# Fitting a nanobody to a DUF6471 protein

How do you hold on to a surface where oily leucines lie among charged arginines and glutamates? A binder must cover the hydrocarbon without stranding a charge away from water. That is our problem with this DUF6471 domain-containing protein from Neisseria lactamica. Every structure and binding verdict here comes from computation, not experiment.

Here is the target: MNKEVQQAWRDKAKGIVKSEMALRNMGYAELAERLKLLGIDENPPNLSNKICRGAFGADFMLQVLTAIGCERVHLK

And here is our starting nanobody: QVQLVESGGGLVQAGGSLRLSCGASGTTSPMEIAGWYRQASGKQRELVASIFGVDIIYYADSVKGRFTISRDNAKNTVYLQMNSLKPEDTAVYYCKALLPEGPRLYPYWGQGTQVTVSS

Computed backbone of the complex, before any changes:
Amino acid sequence: MNKEVQQAWRDKAKGIVKSEMALRNMGYAELAERLKLLGIDENPPNLSNKICRGAFGADFMLQVLTAIGCERVHLK
Amino acid sequence: QVQLVESGGGLVQAGGSLRLSCGASGTTSPMEIAGWYRQASGKQRELVASIFGVDIIYYADSVKGRFTISRDNAKNTVYLQMNSLKPEDTAVYYCKALLPEGPRLYPYWGQGTQVTVSS
């Protein structure tokens, strides 16, 4: 697998999550509290690192988008 | 203003049952994500159960098989059925929910309801 292409896809995933958080003025401390309510135990530094790497699973992405109230994402 | 109102707490003997209810007042917005926390004297507040939609349900290990979370969307109410209660379940139980207001979800807490389980 081409590492440059893989990184580009990870950057896109990171960008979607960060832009939806920014639209809602969502910080990592509040995100961690909301994920806890969904039964997911993450601390704010770990959330930041995981999101910034962009290599998270689809389930994690759904958890974050659900916690911040995002119903739809646009790929382009 | 939006308030979560808990009811159903009280004193019960070990092995007994209680059903907690949490309803939202001051809004017509649904509780999108909701759950129950508890705080025993001298301890940190812990999540015991939560529900999103009809199929994403969490239970703490300490209550699995004994507690059941459910919701009635028509009444905008979330329930916690607590069976086979133990003295260790004694705590103040708090409802927490995320409710939409416009394009955002906002967190709300209830005032808490005392559950006391006697031996």

Numbering runs sequentially along each chain, not by an antibody scheme. At the outset, the binder gathers CDR and framework side chains around target Leu37, while its CDR3 reaches target Arg24, Arg34 and Gly69. A script makes each candidate from the best design so far.

## 1. Gly35Leu

Binder Gly35, in CDR1, just grazes target Leu37. With Gly35Leu, the binder is predicted to grip far worse. No reliable pose emerges, perhaps because a leucine needs room that glycine leaves free.

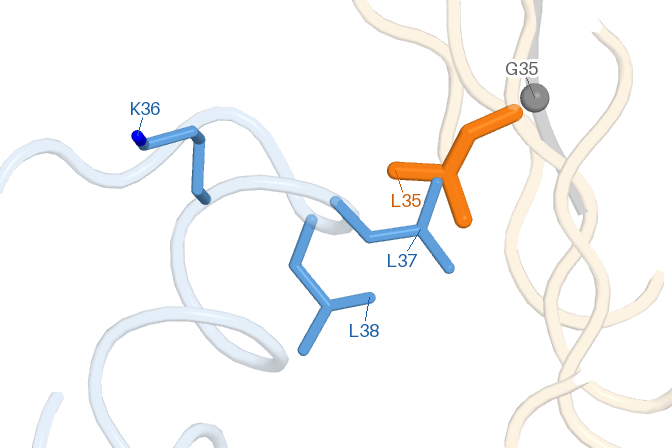
Gly35Leu overlaid on the earlier pose near target Lys36, Leu37 and Leu38, with the old side chain gray, the new one orange and target residues blue. Each close-up shows one of several predicted models, with close polar atoms joined by dashes; the text counts only contacts that most of the models share.

## 2. Phe52Tyr

In CDR2, binder Phe52 rests against target Leu38 and Thr66. Relative to the best design so far, Phe52Tyr seems to leave predicted complex formation about unchanged. Tyrosine keeps both contacts, so its hydroxyl appears tolerated, though binder Glu32 now lies near the like-charged target Glu71. We keep phenylalanine.

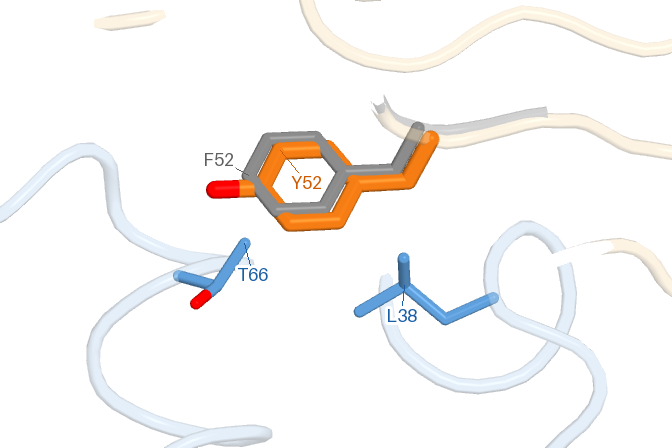
Phe52Tyr beside target Leu38 and Thr66.

## 3. Ala34Arg

Binder Ala34, in CDR1, hardly reaches target Leu37. Once Ala34Arg is in place, modelled binding is looser. Arginine gains no real contact, while binder Ile33 picks up target Thr66 and the Glu32 repulsion appears again. The bulky side chain may disturb its own loop.

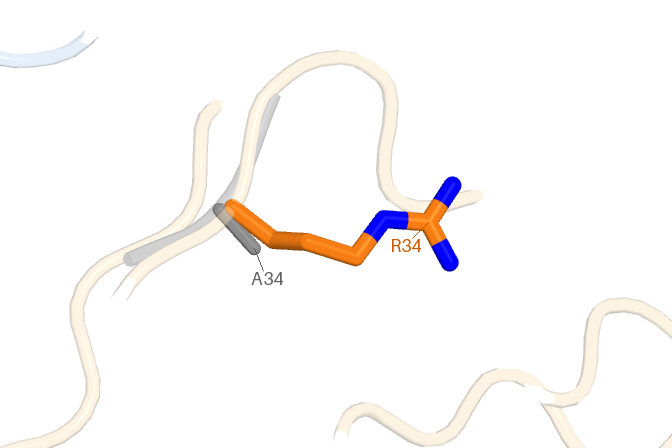
Ala34Arg, with no target residue near enough to draw.

## 4. Phe52Leu

Let's talk about Phe52Leu, again at the ring lying on target Leu38 and Thr66. It hurts predicted binding badly. Leucine keeps both partners, but binder Arg104 leaves target Arg24, and the Glu32 repulsion recurs. Those shifts don't clearly explain so large a drop.

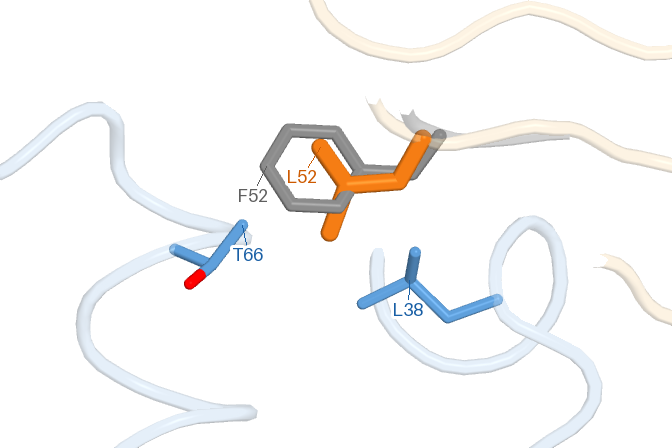
Phe52Leu beside target Leu38 and Thr66.

## 5. Pro107His

Binder Pro107, in CDR3, brushes target Glu30 and Arg34. Carrying Pro107His, the binder is expected to attach less firmly. Histidine does hydrogen-bond to target Glu30, with binder Glu32 once more near target Glu71. An exposed hydrogen bond competes with water, and may not repay the loss of proline's rigidity.

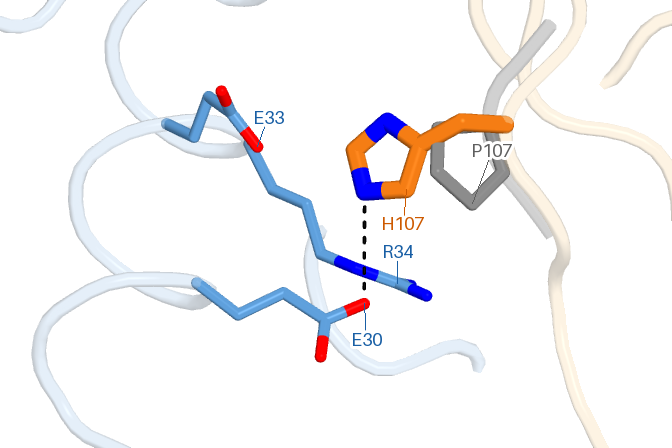
Pro107His near target Glu30, Glu33 and Arg34.

## 6. Leu98Phe

Binder Leu98, in CDR3, nestles against target Arg34 and Leu37. The flag on Leu98Phe is a large predicted loss of affinity. The complex has no dependable pose, which suggests that being hydrophobic is not enough here and shape matters too.

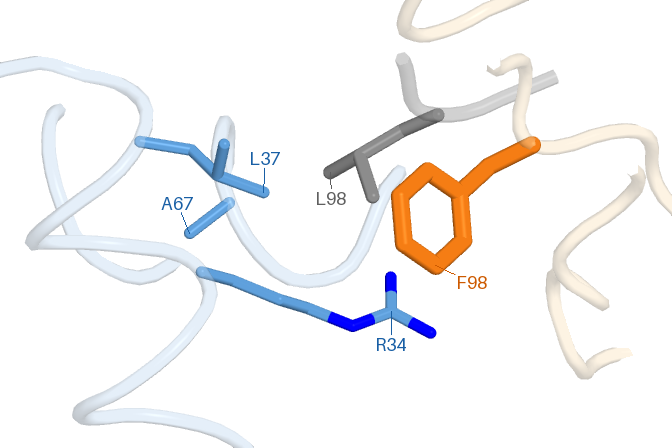
Leu98Phe with target Arg34, Leu37 and Ala67.

## 7. Ile33Tyr

In CDR1, binder Ile33 covers target Leu37 and Leu38. With Ile33Tyr, the modelled grip is much worse. The binder cannot be placed with confidence; a long ring with a polar tip probably fits these leucines poorly.

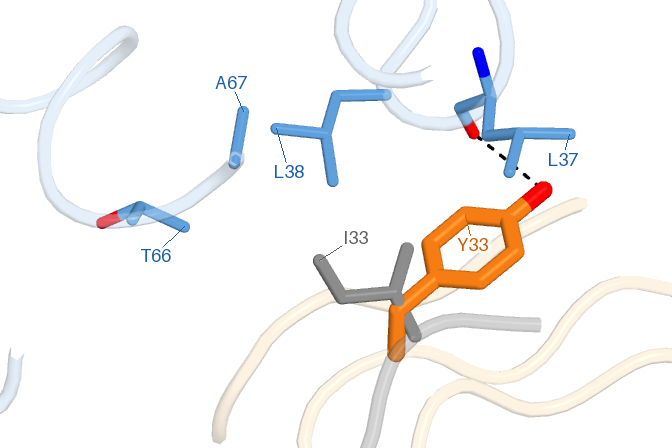
Ile33Tyr with target Leu37, Leu38, Thr66 and Ala67.

## 8. Gly102Arg

Binder Gly102, in CDR3, has no lasting contact with the target. Gly102Arg is predicted to favor complex formation, and we carry it forward. Arginine finds no steady partner either. Elsewhere, binder Leu47 gains target Lys36, while binder Tyr37 loses target Leu37. The contacts don't explain the gain, though a less flexible loop or added positive charge might.

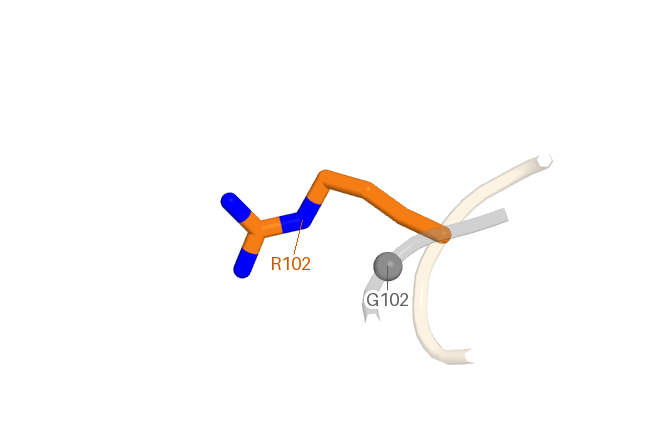
Gly102Arg, with no target residue within drawing range.

## 9. Leu98Asp

We return to binder Leu98, lying against target Arg34 and Leu37. With Leu98Asp installed, the binder is computed to bind far more loosely, and no convincing pose remains. Aspartate could in principle pair with the arginine, but burying its charge beside a leucine is probably too costly.

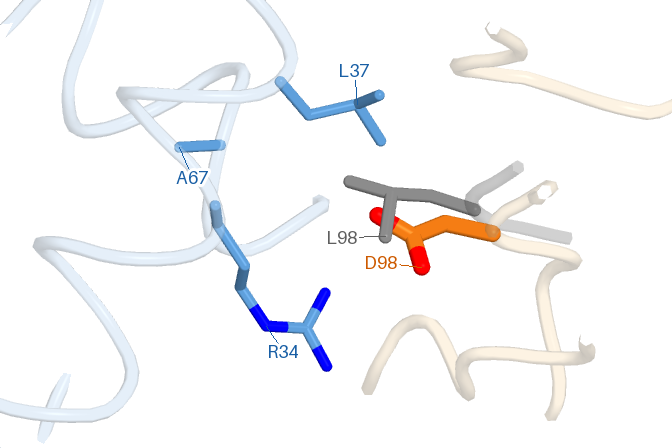
Leu98Asp with target Arg34, Leu37 and Ala67.

## 10. Ser50Gln/Phe52Asn/Pro107Phe

Now consider Ser50Gln/Phe52Asn/Pro107Phe. Binder Ser50, in CDR2, touches target Leu37 and hydrogen-bonds to its backbone. Phe52 covers target Leu38 and Thr66, and Pro107 skims target Glu30 and Arg34. The combination severely hurts predicted binding and leaves the pose unresolved. Crowding at position 50 is plausible, but we cannot blame any single replacement.

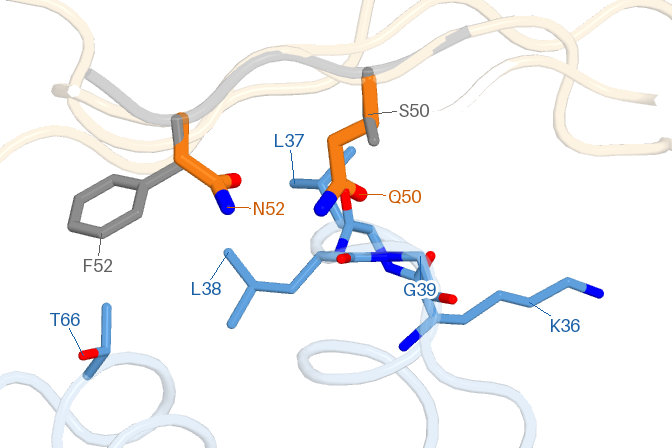
Ser50Gln and Phe52Asn overlaid on the earlier pose, near target Lys36, Leu37, Leu38, Gly39 and Thr66.

## 11. Ala97Pro

Binder Ala97, at the base of CDR3, makes only glancing contact with target Leu37. Carrying Ala97Pro, the binder is expected to attach far less firmly. No trustworthy pose is found. Proline lacks a backbone NH and may distort the strand that positions binder Lys96 and Leu98.

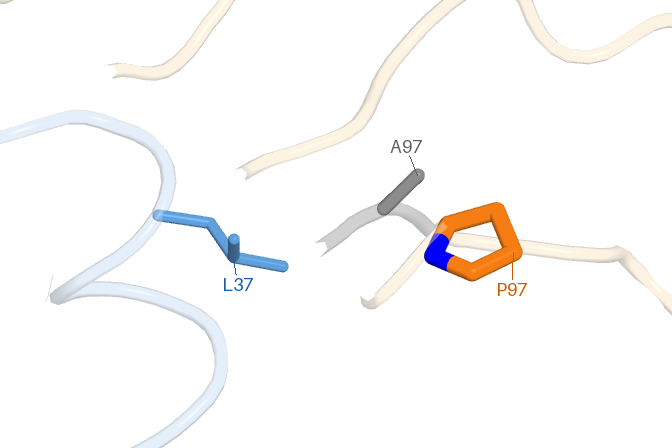
Ala97Pro near target Leu37.

## 12. Ala34Glu/Ser50Met/Arg104Glu

Binder Ala34 grazes target Leu37, and Ser50 bonds to that leucine's backbone. Binder Arg104, in CDR3, lies on target Arg24 and hydrogen-bonds to the backbone of target Leu23. For Ala34Glu/Ser50Met/Arg104Glu, the flag is a large computed affinity loss, again without a reliable pose. Added negative charge and the loss of serine's hydroxyl are both suspects, and we can't separate them.

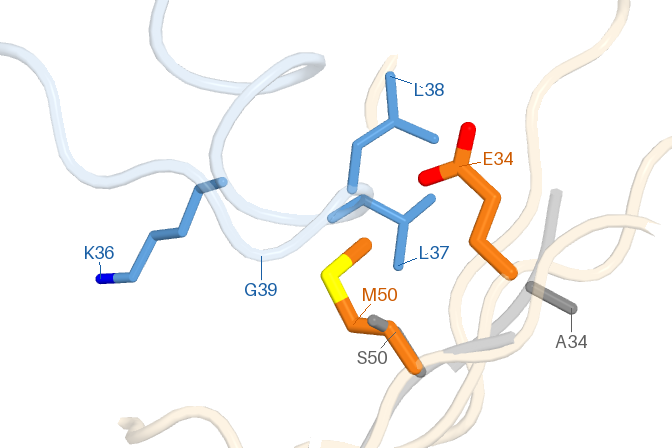
Ser50Met and Ala34Glu overlaid on the earlier pose, near target Lys36, Leu37, Leu38 and Gly39.

## 13. Pro100Arg

Binder Pro100, in CDR3, has no consistent target partner. With Pro100Arg, the binder is predicted to grip better, and this becomes the best design so far. Arginine lies along target Gly69 and Glu71, hydrogen-bonding to the glycine's backbone and forming a salt bridge with the glutamate. Binder Arg102 now pairs with that glutamate too, so complementary charge is the likely benefit. Meanwhile, binder Tyr37 regains target Leu37, and binder Leu47 releases target Lys36.

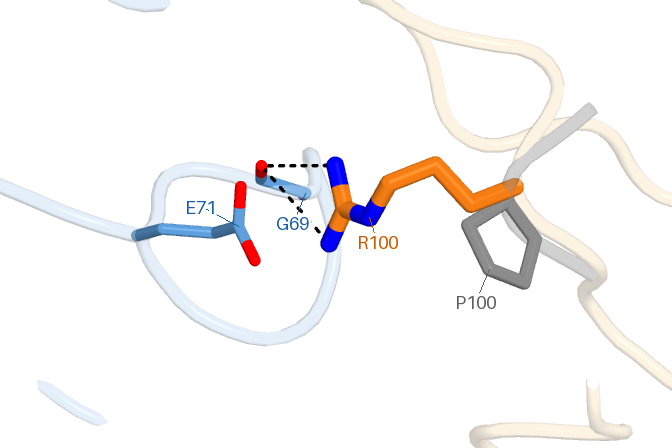
Pro100Arg with target Gly69 and Glu71.

## 14. Tyr106Phe

Binder Tyr106, in CDR3, only brushes target Arg34. Tyr106Phe appears to leave modelled complex formation about the same. Phenylalanine makes the same faint contact, so the hydroxyl probably contributes little. Tyrosine stays.

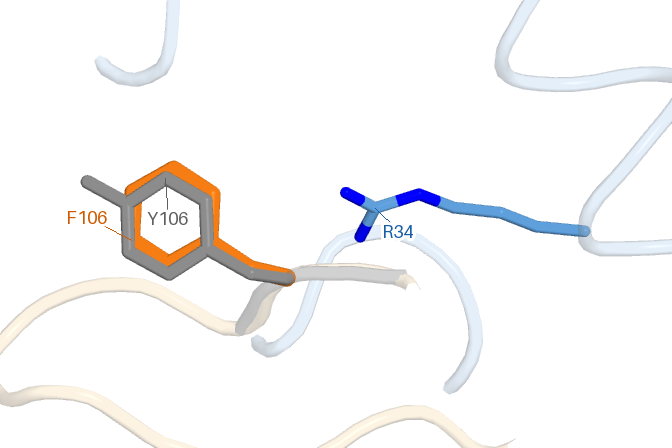
Tyr106Phe near target Arg34.

## 15. Phe52Thr/Leu99Val/Tyr106Asn

Binder Phe52 sits on target Leu38 and Thr66, Leu99 in CDR3 has no steady partner, and Tyr106 skims target Arg34. Once Phe52Thr/Leu99Val/Tyr106Asn is introduced, predicted binding is tighter, and we keep all three.

Thr52 only grazes target Leu38, Val99 still has no partner, and Asn106 stays marginal. But binder Tyr37, in the framework, gains a hydrogen bond to the backbone of target Leu37. Smaller side chains may let the binder settle differently, though no single replacement can take the credit. Evidently, position 52 need not be aromatic in this setting.

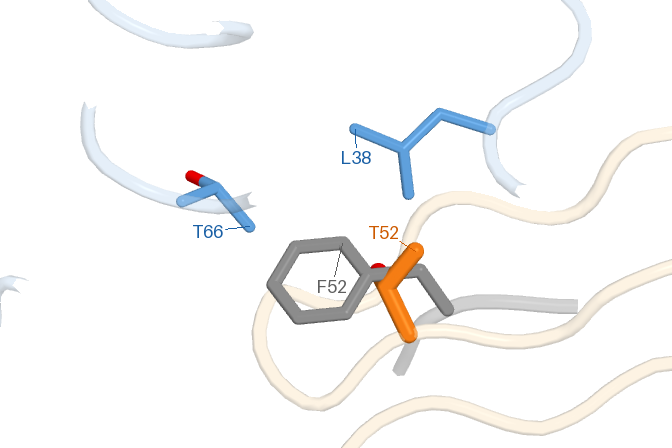
Phe52Thr beside target Leu38 and Thr66.

## 16. Ser50Trp

Let's look at Ser50Trp, where the binder's serine touches target Leu37 and bonds to its backbone. It greatly weakens predicted binding. Tryptophan preserves both interactions, but its neighbors pay: binder Tyr37 loses its hydrogen bond, Leu47 leaves target Leu37, and Tyr58 leaves target Gly39.

In CDR3, the backbone of binder Pro103 bonds to target Arg24, and binder Arg104 pairs with target Glu30 while nearing the like-charged target Arg34. The large ring probably pries the interface out of position.

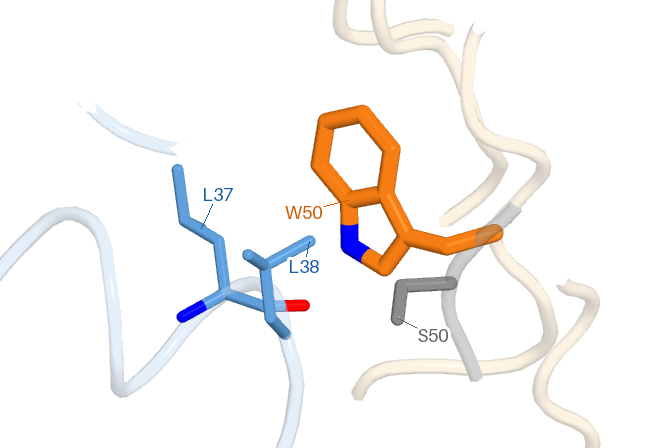
Ser50Trp with target Leu37 and Leu38.

## What this target wants

The best design overall is candidate 15, carrying Phe52Thr/Leu99Val/Pro100Arg/Gly102Arg/Tyr106Asn. It has a confidently modelled interface and is predicted to bind far better than the start.

Its sequence is: QVQLVESGGGLVQAGGSLRLSCGASGTTSPMEIAGWYRQASGKQRELVASITGVDIIYYADSVKGRFTISRDNAKNTVYLQMNSLKPEDTAVYYCKALVRERPRLNPYWGQGTQVTVSS

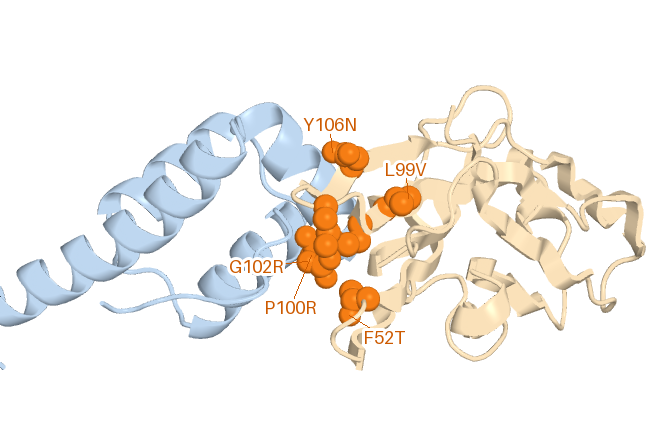
The final complex, with the target pale blue, the binder pale orange and side chains changed from the start as orange spheres.

The predictions favor a snug enclosure for target Leu37, built from binder Ile33, Tyr37, Leu47, Ser50, Lys96 and Leu98. They favor branched aliphatic side chains at 33 and 98, with Tyr37 and a small Ser50 hydrogen-bonding to that leucine's backbone. Around the edge, binder Tyr58 covers target Gly39, Arg104 holds target Arg24, and Leu105 meets target Arg34 and Gly69.

They also favor arginines at binder positions 100 and 102, facing target Glu71, even though binder Glu32 remains close to that same glutamate. Position 106 looks permissive, while 52 is selective in ways that size alone doesn't explain.

What they disfavor is added bulk at binder positions 33, 34, 35, 50 and 98, negative charge at 98, proline at 97 and histidine at 107. In these models, it pays to preserve the fit around the target's leucine and match charge at the rim.